The target is Cmr5, a CRISPR type III-B/RAMP module-associated protein from Ignavibacteria, and the sequence used may be one domain of it. The site comprises helical surfaces and neighbouring loops, and the binder is an antibody Fv.

Target sequence: MNKKVNQQIPKALEAIKTSKMANDDNIVDKEFKGYIASMGASIIQSGLIATLAFYSNEQSQAKKRLNLLRAIMLLIDSTSDKELLNYVLSNTNNGTNKIEIDKFEKNISTSLVALKLALRTFKQKEL

Starting Fv: VH: EVQLQESGAELVRPGTSVKMSCKAAGYDFADYYIGWVKQRPGHGLEWIGDIYAGSGDTNYNEKFKGKATLTADTSSSTAYMQLSSLTSEDSALYYCARARWAIKEVLAYWGQGTLVTVSA VL: DIVMTQSPASLSASVGETVTITCRASENVDYLLTWYQQKQGKSPQLLVYNAKKLFEGVPSRFSGSGSGTQFSLKINSLQPEDFGSYYCQHYHSEPYTFGTGTKLEIK

Predicted structure:
């Protein structure tokens, strides 16, 4: 079960730095734990596509959610230049390929758990 | 497919301002950072700053604060840079570049550059 | 500001040779480093990011290595289109400074 998560933890540490979820002093904002939990719950309740669309919102809080999405993109496919929602849509026939959607839900859920665990190694900052 | 078309060369007088444009095509403009880079002949490259096109949020190299102003217009898919109080040191080739989505500091697609010449 | 120093400043080589260009950071930048190629009269183009990862479409004869303060770009079996200037840039902390550049010329 957690073999895929354990394999992702080193990449998650890298993704946290590369996406700038952590600053250059390796400090992360405390709210990222909440964003990870809320995204996981939203995938179950509302589905993957709706969740990614919500998290891609440009409002002021969107900056931190976007860094989380960037970290997820780095875990899913570090070679891609696509925005995460567009990446998922282009690989699922615009969300109509249910088999591929299920694969992405599992992969992104694994990434979220790996990020949650990797975040524990960083200092937390209240916002 | 990703294309950035910068505005044409500018010949301007010291003490004036110039505003150059960077029109984007082939991708969702609002989702990406646009970085700006200065190149003087023989002086290499300098990072000026960047802008998140969707929100207009900017980051500036401290050296260019007060000199450069970055804006973006999502309705026209165009980013802008204005340089103020021009001096001969501002004579350079100026690039806009679109970052990779997941790594905003990595400039994947570059415009052709806008040449600015400041001459008395 | 983190100073990025490249070596050599210029280099002459023949087609088919293998060359290595180095980039030294004045402070630790982890692996947060890009390499750009700029051909004469053209815009820079991304070659390598995160010190070692090739950008899409970049030939496999290019390879990046290093971390911390010492980085290298290796070009195996030079081709005519590889001549031009090469720049490293760190993105560890603002400002994101570029290296001094390396000009690669035909011998």
């Amino acid at each position: 079960m957690n073999k895929k998560v354990n394999q992702q933890i080193p990449k998650a540490l890298e993704a946290i730095k590369t996406s700038k979820m952590a600053n250059d002093d390796n400090i992360v904002d405390k709210e990222f734990k909440g964003y990870i939990a809320s995204m996981g719950a939203s995938i179950i309740q509302s589905g993957l596509i709706a969740t990614l669309a919500f998290y891609s919102n440009e409002q002021s809080q969107a900056k931190k959610r976007l860094n989380l999405l960037r970290a997820i993109m780095l875990l899913i496919d570090s070679t891609s230049d696509k925005e995460l929602l567009n990446y998922v849509l282009s690989n699922t026939n615009n969300g109509t390929n249910k088999i591929e959607i299920d694969k992405f839900e599992k992969n992104i859920s694994t990434s979220l758990v790996a990020l949650k665990l990797a975040l524990r190694t960083f200092k937390q900052k209240e916002l | 497919e990703v294309q950035l078309q910068e505005s044409g060369a500018e010949l301007v007088r010291p003490g004036t301002s110039v505003k150059m444009s960077c029109k984007a095509a082939g991708y969702d403009f609002a989702d990406y950072y646009i970085g700006w880079v200065k190149q003087r002949p023989g002086h290499g490259l300098e990072w000026i700053g960047d802008i998140y096109a969707g929100s207009g949020d900017t980051n500036y190299n401290e050296k260019f604060k007060g000199k450069a102003t970055l804006t973006a217009d999502t309705s026209s898919s165009t980013a802008y840079m204005q340089l103020s109080s021009l001096t001969s040191e501002d004579s350079a080739l100026y690039y806009c570049a679109r970052a990779r989505w997941a790594i905003k500091e990595v400039l994947a697609y570059w415009g052709q550059g806008t040449l600015v010449t400041v001459s008395a | 500001d983190i100073v990025m120093t490249q070596s050599p400043a210029s280099l002459s080589a023949s087609v088919g040779e293998t060359v290595t260009i180095t980039c030294r950071a004045s402070e630790n930048v982890d692996y947060l480093l890009t390499w750009y190629q700029q051909k004469q009269g053209k815009s820079p183009q991304l070659l390598v990011y995160n010190a070692k990862k090739l950008f899409e479409g970049v030939p496999s004869r290019f390879s990046g290595s290093g971390s911390g303060t010492q980085f290298s770009l290796k070009i195996n079996s030079l081709q005519p289109e590889d001549f031009g200037s090469y720049y490293c840039q760190h993105y560890h902390s603002e400002p994101y400074t570029f290296g001094t550049g390396t000009k690669l010329e035909i011998k």

Heavy- and light-chain residues carry the prefixes H: and L:, and target residues carry none. Numbering is sequential along each chain rather than by an antibody scheme. All structures, and all verdicts on binding, are computed rather than measured. Each step is compared with the parent sequence, the best design up to that point.

Step 1. Given H:Asp28→Leu in CDR-H1 and H:Trp101→Tyr in CDR-H3, the variant is expected to bind less well than the parent sequence. H:Trp101 lies against Leu69, Arg70, Met73, Lys82, Glu83 and Leu84. The smaller tyrosine keeps the backbone hydrogen bonds to Arg70 and Asp81 but reaches neither leucine. H:Leu28 cannot reproduce the aspartate's hydrogen bond to Asn86. Either loss could be responsible, and both swaps are dropped.

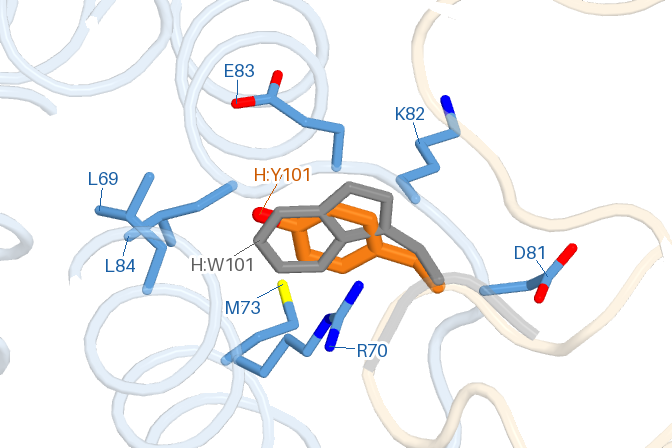
H:Trp101→Tyr among Leu69, Arg70, Met73 and Asp81 to Leu84, with the old side chain gray, the new one orange and target residues blue. Dashes in these pictures mark polar contacts in a single prediction; the description keeps to bonds found in a majority of the models.

Step 2. When H:Ala102→Thr is introduced into CDR-H3, predicted binding holds steady. Alanine rests on Arg70, Met73 and Leu74. Threonine retains Met73 and Leu74, while its neighbour H:Ile103 loses touch with Leu74. A small branched residue seems to fit without advantage, and alanine stays.

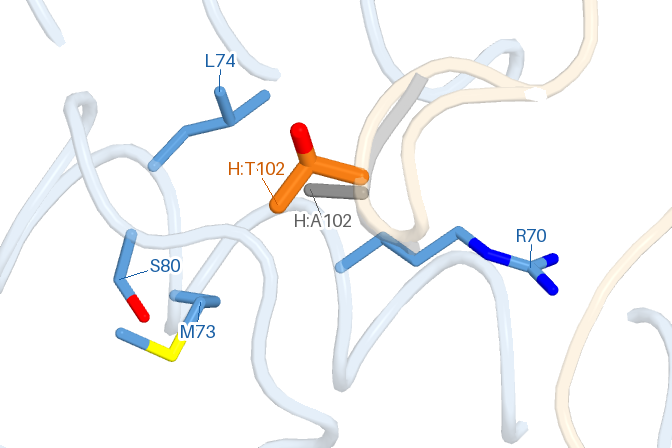
H:Ala102→Thr beside Arg70, Met73, Leu74 and Ser80.

Step 3. For the variant with H:Arg98→Lys in CDR-H3 and L:Tyr49→Arg in the framework, predicted affinity is far lower. In the parent sequence, H:Arg98 forms a salt bridge with Asp81 and L:Tyr49 hydrogen-bonds to the Ser78 backbone. The variant cannot be placed reliably on the target, so its contacts are unknown. Lysine preserves charge but lacks arginine's reach and forked end, although neither swap can be singled out. Both are discarded.

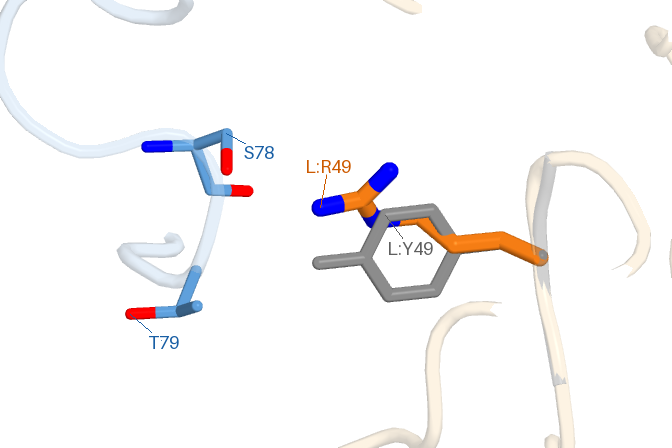
L:Tyr49→Arg near Ser78 and Thr79, with the variant superimposed on the earlier design's pose.

Step 4. With H:Asp31→Ser in CDR-H1, modelled binding is stronger than that of the parent sequence. The aspartate presses against Glu83, bringing negative charges together, whereas the small, neutral serine only grazes it. Relief of repulsion is the likely benefit. The swap is carried forward.

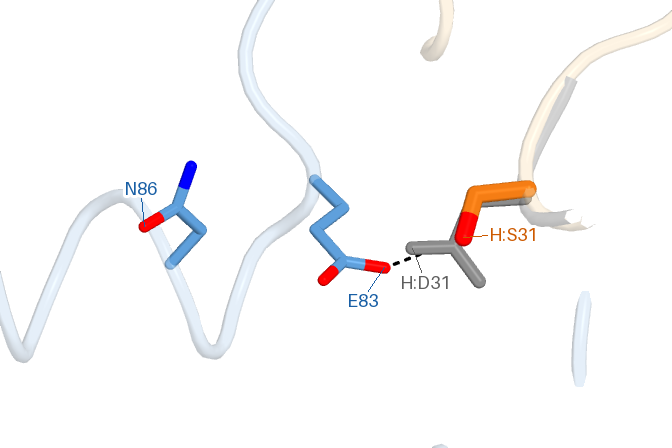
H:Asp31→Ser next to Glu83 and Asn86.

Step 5. With H:Trp101→Arg and the CDR-L3 swap L:His92→Asp on the binder, computed affinity decreases sharply. No dependable arrangement of the complex emerges. Arginine puts a flexible, charged chain where tryptophan covers a largely nonpolar patch bordered by the positive Arg70 and Lys82. L:His92 bonds to Lys20 through its backbone, which aspartate could in principle also do. The tryptophan swap is thus the likelier cause, and neither is kept.

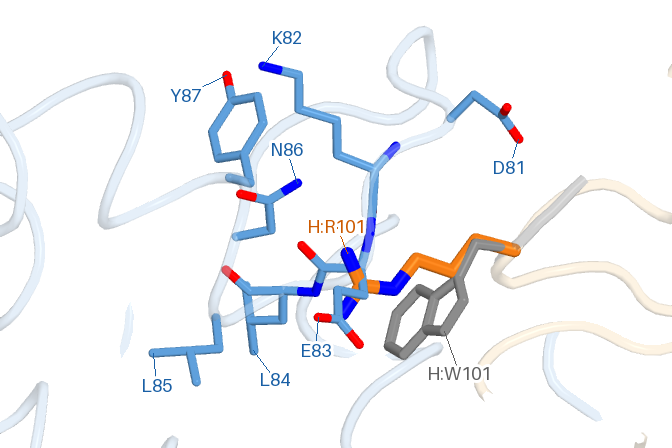
H:Trp101→Arg near the stretch from Asp81 to Tyr87, with the variant superimposed on the earlier design's pose.

Step 6. After H:Arg98→Tyr, the modelled interface is plausibly less stable. Tyrosine makes no lasting contact, and the salt bridge from this position to Asp81 disappears. H:Arg100 and H:Tyr109 engage Asp81 instead, and H:Asp28 bonds to Asn86. However, the hydrogen bonds from the H:Trp101 backbone to Asp81 and from H:Arg100 to the Thr79 backbone are lost. The substitute contacts apparently do not compensate, so arginine is retained.

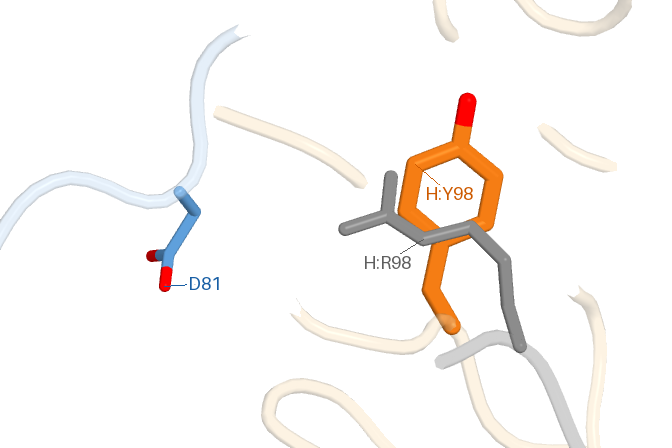
H:Arg98→Tyr beside Asp81.

Step 7. Given H:Trp101→Arg and L:Tyr49→Asn, the variant is expected to fall far short of the parent sequence. Again the binding geometry is unresolved. The tryptophan's broad ring is gone, and asparagine is probably too short to reach the Ser78 backbone as tyrosine does. The large drop in both variants containing H:Arg101 casts suspicion on that residue, though it is never tested alone. The parent sequence is unchanged.

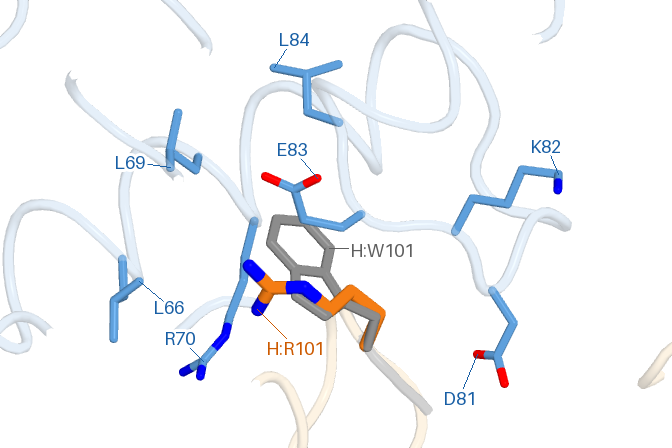
H:Trp101→Arg with Leu66, Leu69, Arg70 and Asp81 to Leu84.

Step 8. When H:Asn59→Gly is introduced into CDR-H2, predicted binding is essentially unchanged. Asparagine only brushes Lys63, and glycine makes no persistent contact. This peripheral side chain appears to contribute little, and the swap is not adopted.

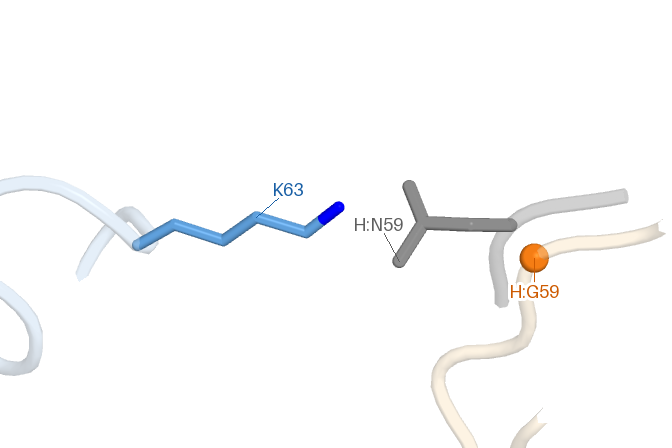
H:Asn59→Gly near Lys63.

Step 9. For the CDR-L1 variant L:Tyr31→Phe, predicted affinity is higher. Tyrosine leans on Glu14 and hydrogen-bonds to its backbone. Phenylalanine gives up that bond but lies against both Glu14 and Lys17. Nearby, L:Asn50 gains a hydrogen bond to Thr18 and L:Lys53 a salt bridge with Glu14, while H:Arg100 releases the Thr79 backbone. Removing the hydroxyl may let the ring, and the light chain with it, settle more snugly on this helix. The swap joins the parent sequence.

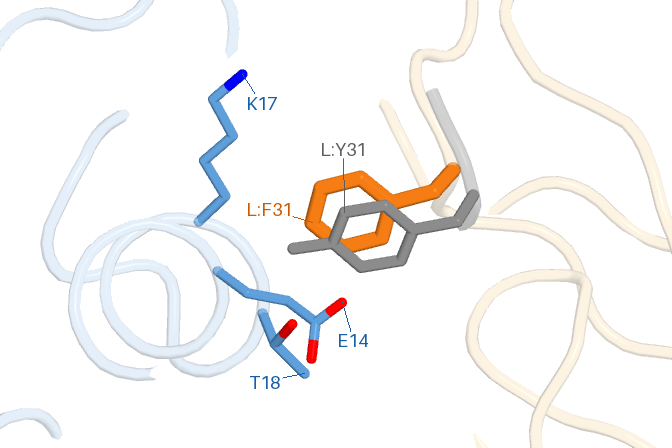
L:Tyr31→Phe with Glu14, Lys17 and Thr18.

Step 10. With H:Tyr33→Asp in CDR-H1 and H:Lys104→Pro in CDR-H3, modelled binding is equivalent to that of the parent sequence. Neither original residue holds a consistent contact in the parent, although H:Tyr33 touches Arg70 in the starting model. Aspartate forms a salt bridge with Arg70, proline rests against the same arginine, and H:Trp101 extends to Leu66. These additions do not explain the unchanged outcome, and the pair is set aside.

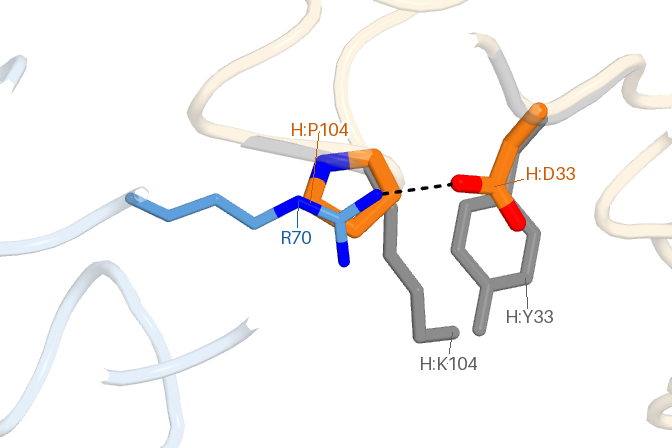
H:Tyr33→Asp and H:Lys104→Pro around Arg70.

Step 11. With H:Lys104→Pro alone, computed affinity matches that of the parent sequence. Proline again meets Arg70, which the lysine does not stably engage. The loop evidently tolerates the rigid residue without profiting from the contact, and lysine remains.

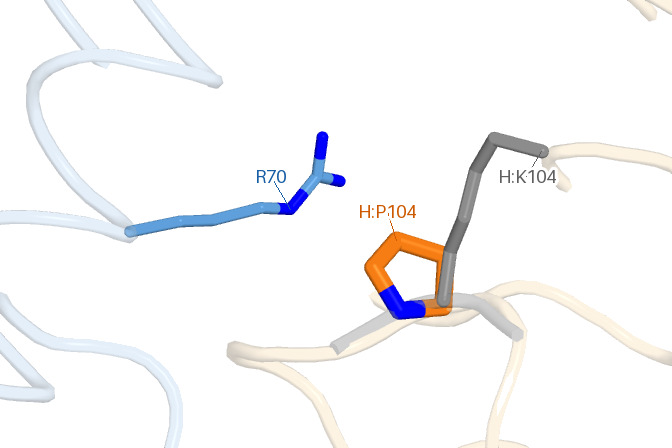
H:Lys104→Pro beside Arg70.

Step 12. After H:Tyr33→Asp and the CDR-H3 swap H:Ala99→Gly, the modelled interface is plausibly more stable. Aspartate again pairs with Arg70 and H:Trp101 reaches Leu66, while glycine, like alanine, merely skims Asp81. H:Arg100 shifts from the Ser78 backbone to that of Thr79, and the links from L:Asn50 to Thr18 and L:Lys53 to Glu14 lapse. Because the same salt bridge brings no net gain in step 10, it cannot take sole credit. Glycine may give the loop freedom to exploit it, but is not tested separately. Both swaps are carried forward.

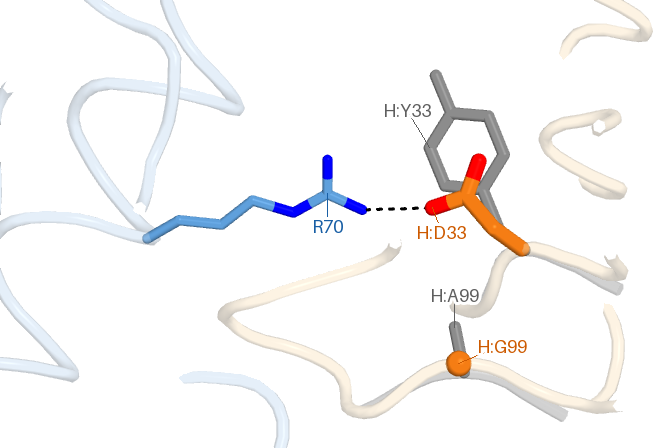
H:Tyr33→Asp and H:Ala99→Gly, shown with Arg70.

Step 13. Given H:Asp33→Asn and the CDR-L3 swap L:Tyr96→Phe, the variant is expected to equal the parent sequence in binding. Asparagine replaces the salt bridge to Arg70 with a hydrogen bond, and phenylalanine loses the tyrosine's marginal contact with Lys20. Unless the swaps offset each other, a neutral acceptor appears to serve Arg70 about as well as an acid. Neither is adopted.

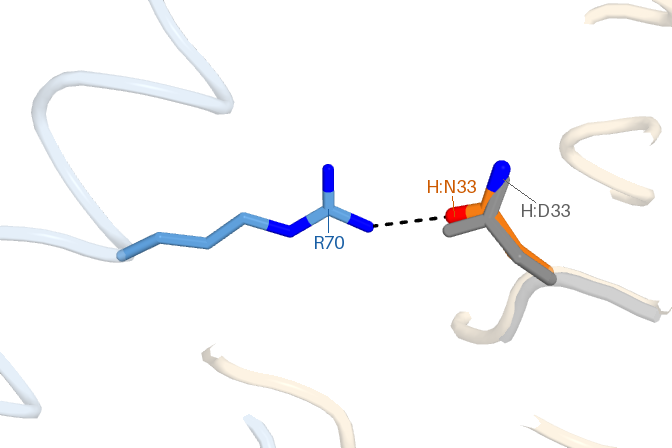
H:Asp33→Asn facing Arg70.

Step 14. When H:Tyr32→Ile in CDR-H1 and H:Arg98→His are introduced, predicted binding declines. Both original residues hold Asp81, tyrosine through a hydrogen bond to its backbone and arginine through a salt bridge. Neither shorter replacement maintains a contact. H:Trp101 also loses its backbone bond to Asp81, H:Arg100 moves from Ser80 toward Ser78 and Thr79, and H:Ser31 settles on Glu83. As in step 6, a loosened grip on Asp81 is the probable cost, and the swaps are rejected.

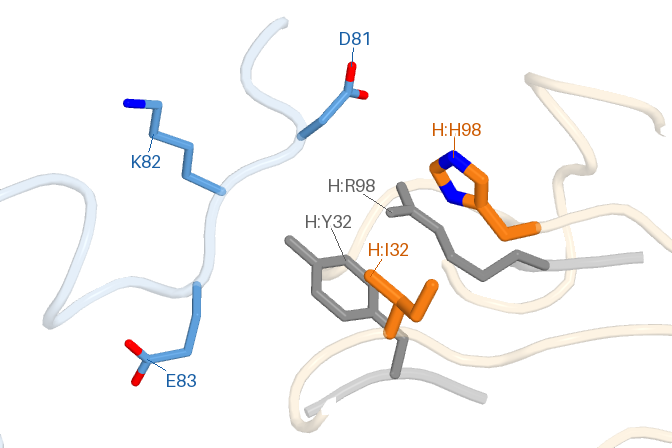
H:Tyr32→Ile and H:Arg98→His near Asp81, Lys82 and Glu83.

Step 15. For the variant H:Ala102→Val, predicted affinity is similar to that of the parent sequence. Like threonine, valine keeps Met73 and Leu74 but not Arg70. The links from H:Arg100 to Ser78, L:Asn50 to Thr18 and L:Lys53 to Glu14 return without a net gain, suggesting that they are not decisive. Alanine is kept.

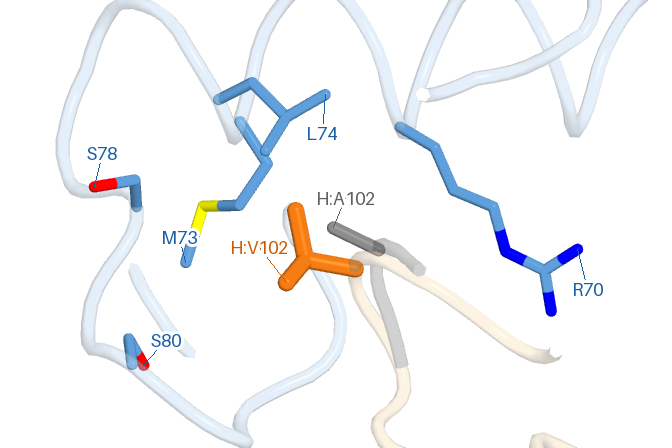
H:Ala102→Val with Arg70, Met73, Leu74, Ser78 and Ser80.

The best design overall is that of step 12, carrying H:Asp31→Ser, H:Tyr33→Asp, H:Ala99→Gly and L:Tyr31→Phe. It is predicted to bind far better than the starting Fv, and its interface is modelled with confidence.

Final Fv: VH: EVQLQESGAELVRPGTSVKMSCKAAGYDFASYDIGWVKQRPGHGLEWIGDIYAGSGDTNYNEKFKGKATLTADTSSSTAYMQLSSLTSEDSALYYCARGRWAIKEVLAYWGQGTLVTVSA VL: DIVMTQSPASLSASVGETVTITCRASENVDFLLTWYQQKQGKSPQLLVYNAKKLFEGVPSRFSGSGSGTQFSLKINSLQPEDFGSYYCQHYHSEPYTFGTGTKLEIK

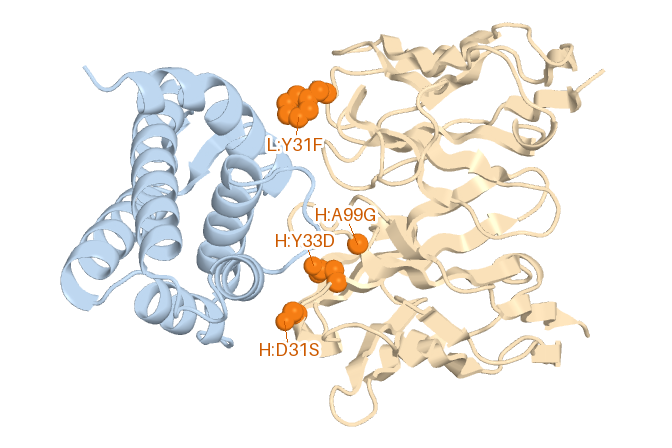
The whole final complex, with the target pale blue, the binder pale orange and side chains that differ from the start as orange spheres.

The predictions favor an interface centred on CDR-H3, with a large aromatic ring, H:Trp101, covering Leu66, Leu69, Met73 and Leu84. Asp81 is best served by H:Arg98, supported by H:Tyr32 and the H:Trp101 backbone, while H:Arg100 and L:Tyr49 bond to the backbone from Ser78 to Ser80. Around this core, the models prefer a small neutral residue at H:31 opposite Glu83, and phenylalanine over tyrosine at L:31 against Glu14 and Lys17. Arg70 suits aspartate at H:33, or apparently asparagine, with the gain seen only alongside H:Gly99. Position H:102 accepts alanine, threonine or valine, and the swaps tried at H:59 and H:104 matter little.

The predictions argue against an acid facing Glu83 and against replacing H:Arg98. They also discourage replacing H:Trp101, H:Tyr32 or L:Tyr49, although that evidence comes only from paired swaps.